# Substitutions in a minibinder against a SipL SPOCS domain protein

The target was the SipL SPOCS domain-containing protein of Sulfobacillus acidophilus.

Target sequence: MSTGEETCQELCTAISTVITALIDADGVCDYPVSDIPIHDVVVTGCAIASVRTFRVSDDTILVTVEAVVEFNFNAIQPDGNAVTQHAECGTTIEFLLNLLPPLTFFDQPCTPELECQAVYAGFDPQIGAEEFIVTVTGTVSCPACESAVVNVKLCPVSSES

Starting binder: FNEVLREILELADENVKPEAPGGVNKENFKEVVRRFMRMLKRAKERGDRERLEETYDRFVRFLQRQVDAGQVSQDTVDEVLDKVEDYLNQ

Predicted starting complex, target first:
């Protein structure tokens, strides 16, 4: 009785490096707060909601980064008091990365390092919302390596099929 | 693109009032314009016509709101939009 399945797998065997892409993206968000004075927009967070990679060919991956800009703004209520509101606005960044010889494999998930900005664009009466524009800039670094296909024996947990 | 954006921002710097009731301040105006222009550029480069039209419509509405608030003249906005349309048709 076999306790494991032998299979061919692509593994990193040699030269490793990091391929870095420069990125930027903008997003527009509508925030349904009544038409009232808005000021003091301050970014409070620049979060990575997800990083996904998809191999589209032997030497190319599609990288998708979902980023969320967190910010505060002050809204002047009808009674004259300022109330701090909290908002989030997301954007998606997609791009292709190519492997250059001798690299043959992307080893690990990509790592984004991002900076975020937000700006107030006024109340849009056609939509009935306060409009904000967010900008995400920075880098996405993807580890890559030279690889080889090797025959490995998998433990029984993953070979049940 | 950089030259068109610089020209538009110079028009804004020369013709947009520092403040107006019901509008945004001049520096905020310039920042919003810069970001809309970047979104238009990205949509154009991707050939994403739906995104391009949506972004252009939002940009026009933003500009018209500033005219309505008295922050900028219609003549200035017409000149800005002429430059934007020239860029988009290249």

All structures and binding effects here were computed, so experiments might show something different.

1. With E31L/R35Q included, the binder was predicted to underperform the starting design, which remained the template. L31 rested against target V119, which E31 had only grazed. Q35 kept the hydrogen bond to target T135 but lost R35's contacts with target Q117 and V119, while binder M39 parted from target I133. These losses may have outweighed the added packing.

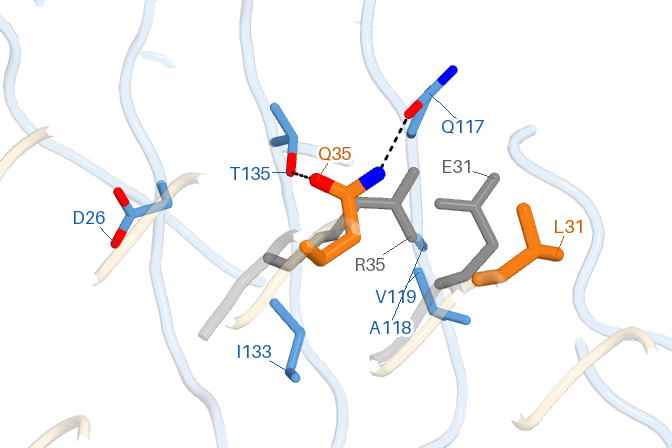
E31L/R35Q near target Q117, V119, I133 and T135, with old side chains gray, new ones orange and target residues blue. The close-ups each come from a single predicted structure, whose polar contacts are dashed; some don't hold up in repeat predictions, and the text doesn't count them.

2. The predicted affinity conferred by E14A/R38W exceeded that of the template, and both substitutions were carried forward. Position 14 made no lasting target contact in either form. R38 had formed salt bridges with target D24 and D26, whereas W38 merely brushed D26. Binder R35, however, exchanged its hydrogen bond to target Q117 for a salt bridge to D24. Removing one arginine may have let its neighbor engage this acidic patch.

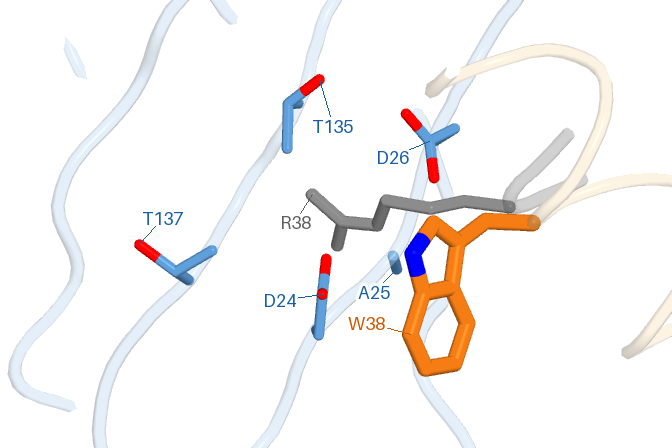
R38W beside target D24, A25 and D26.

3. When F36L/R58Q was applied, modelled binding weakened sharply, and the binder could not be placed reliably. F36 had packed against target I133, while R58 had lain against target V28 and paired with D30 and E131. Leucine offers less surface and glutamine has no charge, so either substitution could have been responsible.

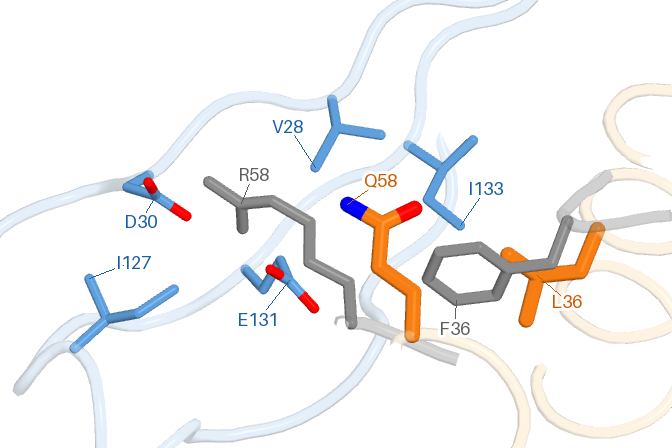
F36L/R58Q among target V28, D30, E131 and I133.

4. The computed grip of the R58Y/R65A variant loosened greatly, leaving its position uncertain. In the template, R65 had hydrogen-bonded to the backbone of target A121 and F123 and formed salt bridges with D124 and E131. Alanine can make none of these side-chain bonds, and tyrosine cannot replace R58's charge, so the target's acidic cluster probably lost two partners.

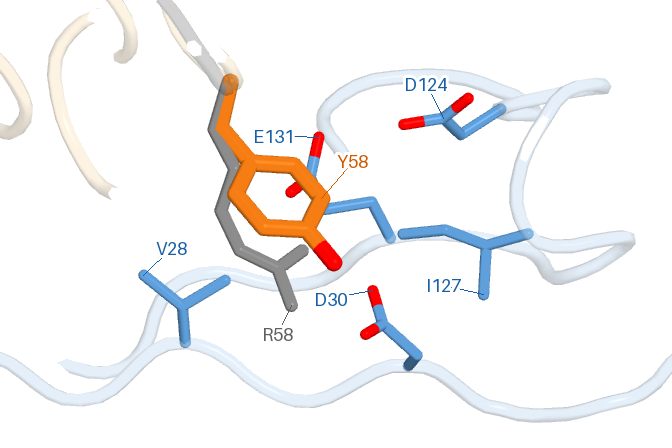
R58Y, laid onto the template's pose, near target V28, D30 and E131.

5. For E31S/R61W, the predicted verdict was a severely impaired binder, with no dependable bound structure. E31 had only skimmed target Q117 and V119, but R61 had paired with target D124 and leaned on Q126. Exchanging that charge for a bulky ring seemed the likelier cause, although the substitutions were not separated.

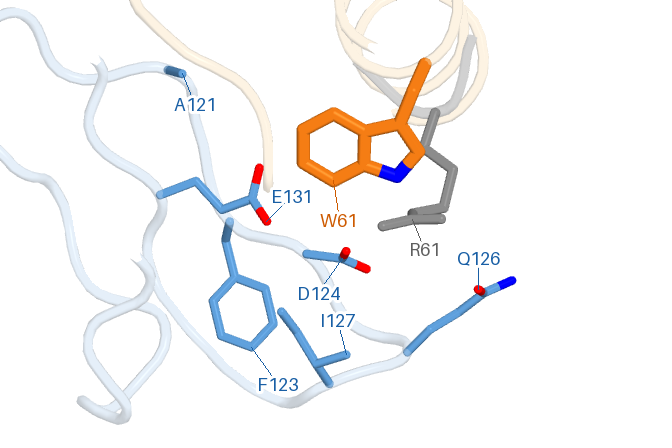
R61W near target D124, Q126 and I127.

6. For R58V/R61H, the model expected binding to fall steeply and settled on no clear arrangement. Valine and histidine are shorter than arginine, and neither is normally charged. The salt bridges from these positions to target D30, E131 and D124 were presumably forfeited.

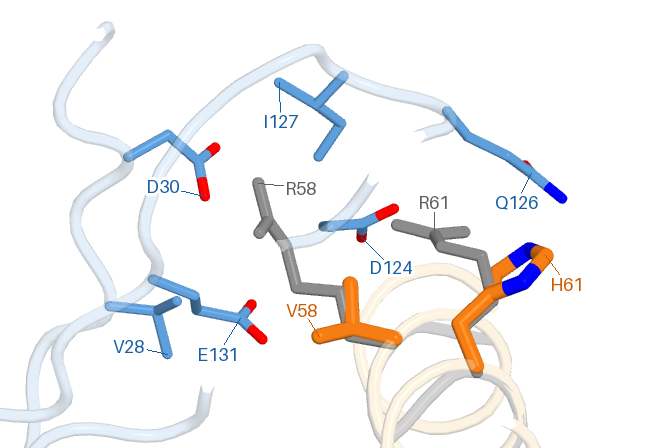
R58V/R61H, overlaid on the template's pose, with target D30, D124 and E131.

7. With E31Q/R42I in place, the binder was predicted to outbind the template, and it became the new one. Q31 turned glancing contacts into a hydrogen bond with target Q117 and packing against V119. A neutral amide may suit this acidic surface better than a carboxylate. I42 gave up R42's contacts with target D24, A25 and D26, but binder W38 now lay against D24 and hydrogen-bonded to its backbone, perhaps compensating.

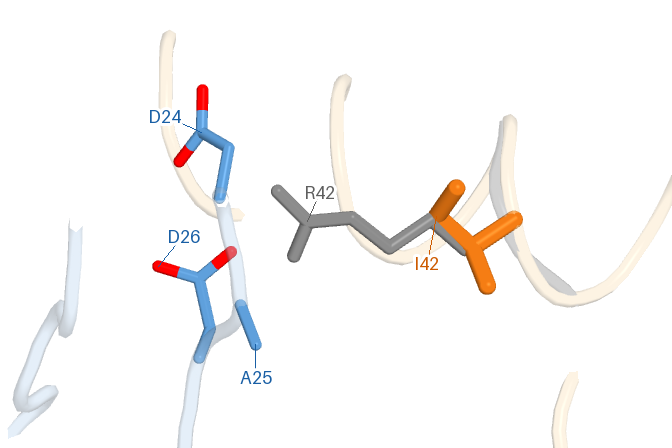
R42I with target D24, A25 and D26.

8. The affinity computed for F36M/R65E trailed far behind the template's, and no trustworthy complex emerged. Glutamate put a negative charge where R65 had paired with target D124 and E131, making repulsion a plausible cause. Replacing the ring that had touched target I133 with a flexible methionine may have added to the loss.

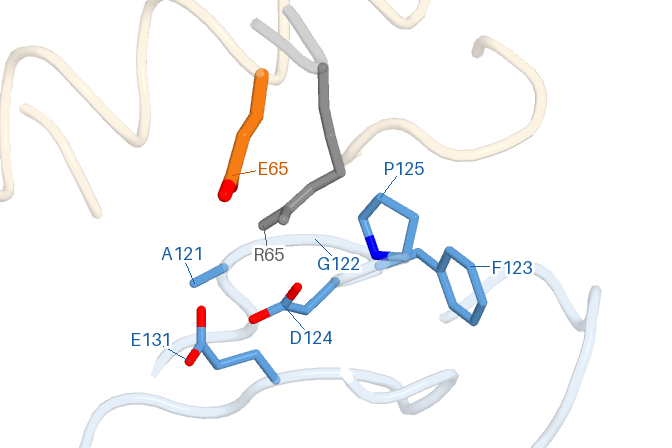
R65E near target A121, F123, D124 and E131.

9. When V32A/R61H was applied, the association was expected to weaken greatly, and its geometry was unresolved. V32 had packed against target V119 and A121, a nonpolar patch that alanine would cover less fully. Histidine probably could not maintain R61's salt bridge to target D124.

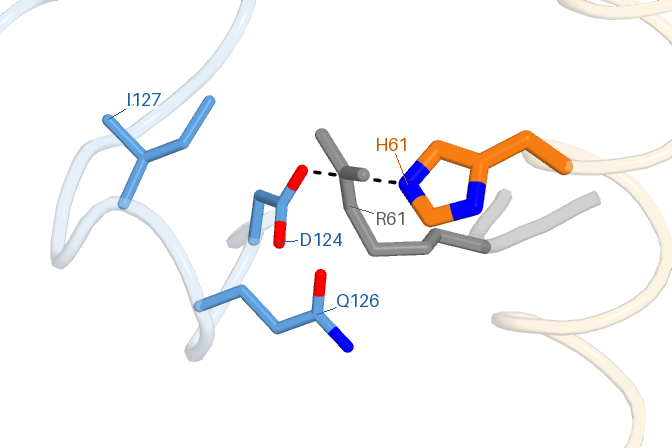
R61H beside target D124, Q126 and I127.

10. The predicted grip of the G23D/W38K variant loosened markedly. D23 just reached target Y120, where glycine had made no stable contact. K38 still packed against target D24 and gained salt bridges to D24 and D26, but lacked W38's backbone hydrogen bond. Exposed salt bridges may have been a poor exchange for the ring, or the binder's loop may have needed glycine's flexibility.

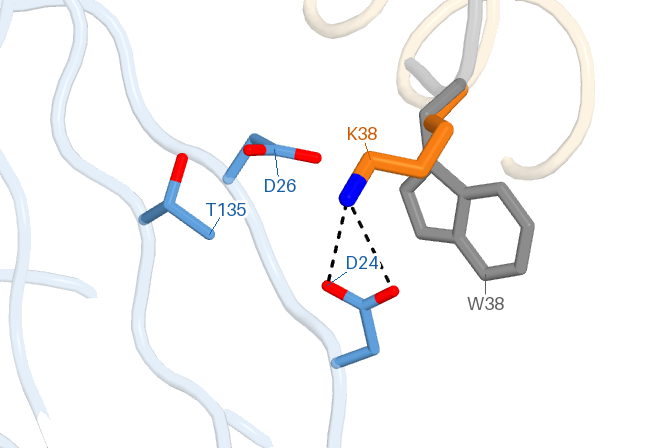
W38K with target D24, D26 and T135.

11. For N28D/F59M, the predicted verdict was an improved binder, and both substitutions entered the template. D28 packed against target V119, whereas N28 had only brushed V119 and Y120. Neither F59 nor M59 touched the target consistently. These small contact changes did not readily explain the gain.

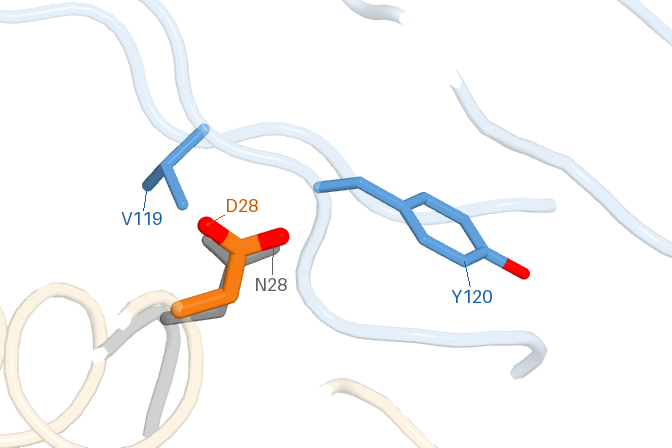
N28D beside target V119 and Y120.

12. For D28E/W38R, the model expected binding to fall a long way. E28 retained the packing against target V119, and R38 kept both of W38's contacts with target D24 while adding salt bridges to D24 and D26. Elsewhere, binder Q31 lost its hydrogen bond to target Q117, and binder M39 lost touch with target I133. The new side chains may have disturbed the fit along the binder's second helix.

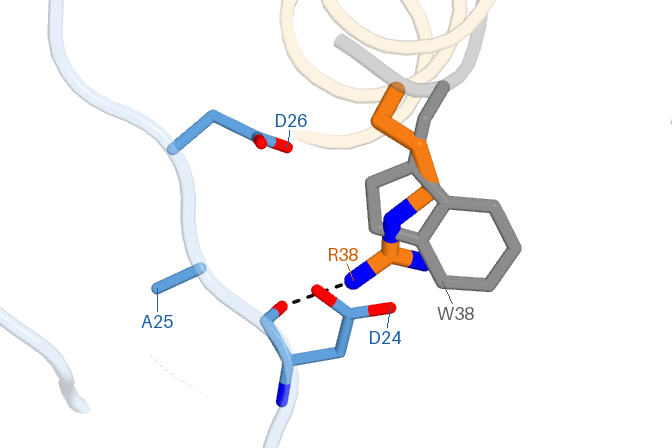
W38R near target D24, A25 and D26.

13. With R35L/R61K included, the binder was predicted to fall far short of the template and had no well-defined placement. R35 had paired with target D24 and D26, hydrogen-bonded to T135 and packed against I133. Leucine could supply only the packing. Lysine preserved the charge at position 61, which suggested, without proving, that R35L cost more.

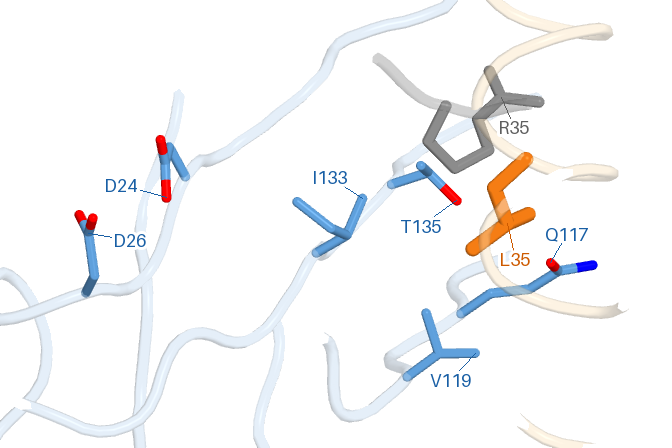
R35L among target D24, D26, I133 and T135.

14. The modelled affinity conferred by W38R/E50R trailed the template's by a wide margin. Position 50 had no persistent target contact before or after. R38 stayed against target D24 but traded the backbone hydrogen bond for a salt bridge. Once more a basic residue at 38 accompanied a poorer result than tryptophan, though no variant changed that position alone.

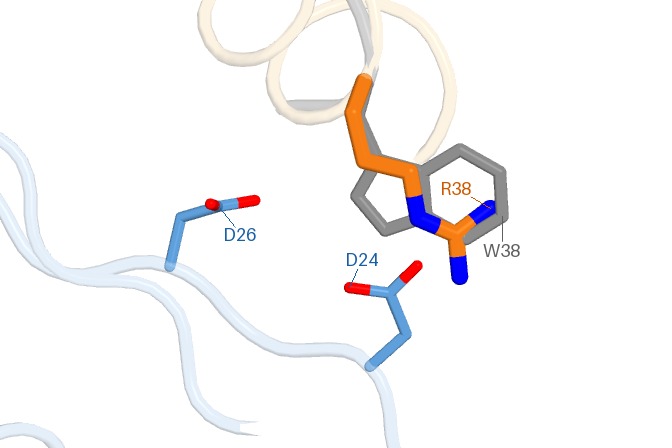
W38R beside target D24 and D26.

15. When R35Q/R65L was applied, predicted binding weakened severely, and the bound arrangement was uncertain. The substitutions removed the charges that had met target D24 and D26 on one side and D124 and E131 on the other. Leucine also could not reproduce R65's hydrogen bonds to the target backbone, so both contacting helices probably lost an anchor.

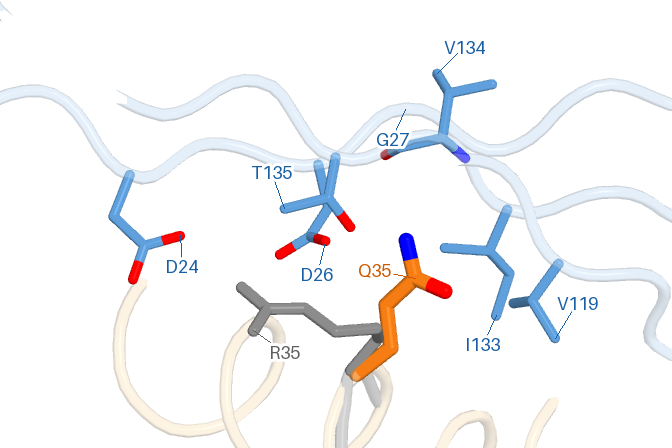
R35Q, laid onto the template's pose, near target D24, D26, I133 and T135.

16. The computed grip of the V24S/D28P variant loosened, and the template was retained. V24 had rested on target Y120 and D28 on target V119, but neither replacement held a steady contact. Binder V32 also lost its packing against target I133. Serine may have been too small and polar, and proline may have altered the start of the second helix.

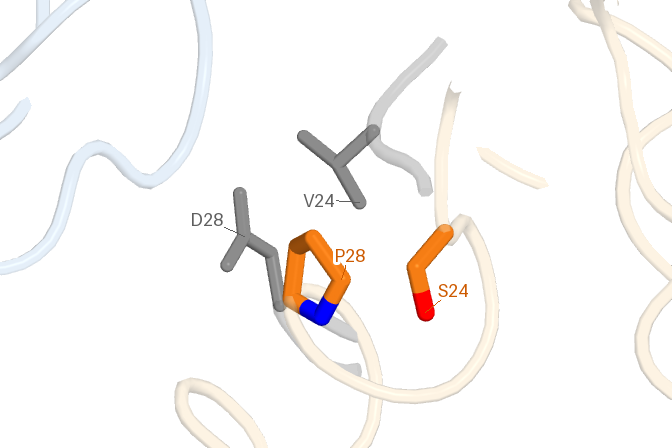
V24S/D28P, with the template laid onto the new pose and no target residue near enough to draw.

The best design was variant 11, which carried E14A/N28D/E31Q/R38W/R42I/F59M and was predicted to bind far better than the starting binder.

Final binder: FNEVLREILELADANVKPEAPGGVNKEDFKQVVRRFMWMLKIAKERGDRERLEETYDRMVRFLQRQVDAGQVSQDTVDEVLDKVEDYLNQ

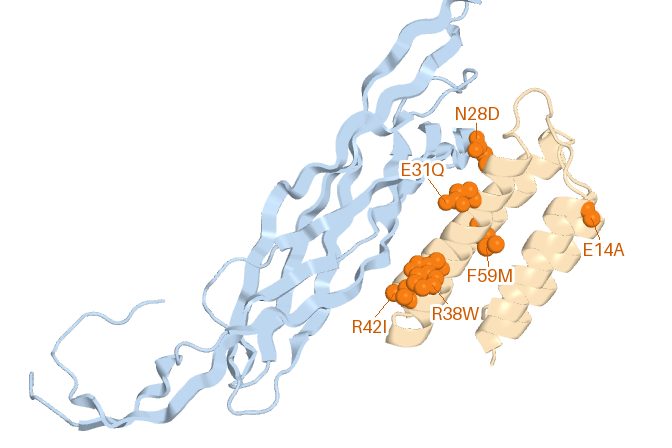
The final complex, with the target pale blue, the binder pale orange and the side chains changed from the start as orange spheres.

The predictions favored arginine at four binder positions: R35 against target D24 and D26, R58 against D30 and E131, R61 against D124, and R65 against D124, E131 and the adjacent backbone. Every variant that replaced one fared worse, although each carried two substitutions. They also favored nonpolar binder side chains at V24, V32, F36, M39 and F62, which together covered target V28, V119, Y120, A121 and I133.

At the margins, the favored binder had a neutral amide at 31 for target Q117, aspartate at 28 against target V119, and tryptophan at 38 against target D24. More salt bridges did not always help, since binder R42 was dispensable and variants with lysine or arginine at 38 fared worse than their tryptophan counterparts. The predictions therefore argued against a basic residue at 38, against shrinking the nonpolar contacts, and above all against neutralizing or reversing the charge of the four interface arginines.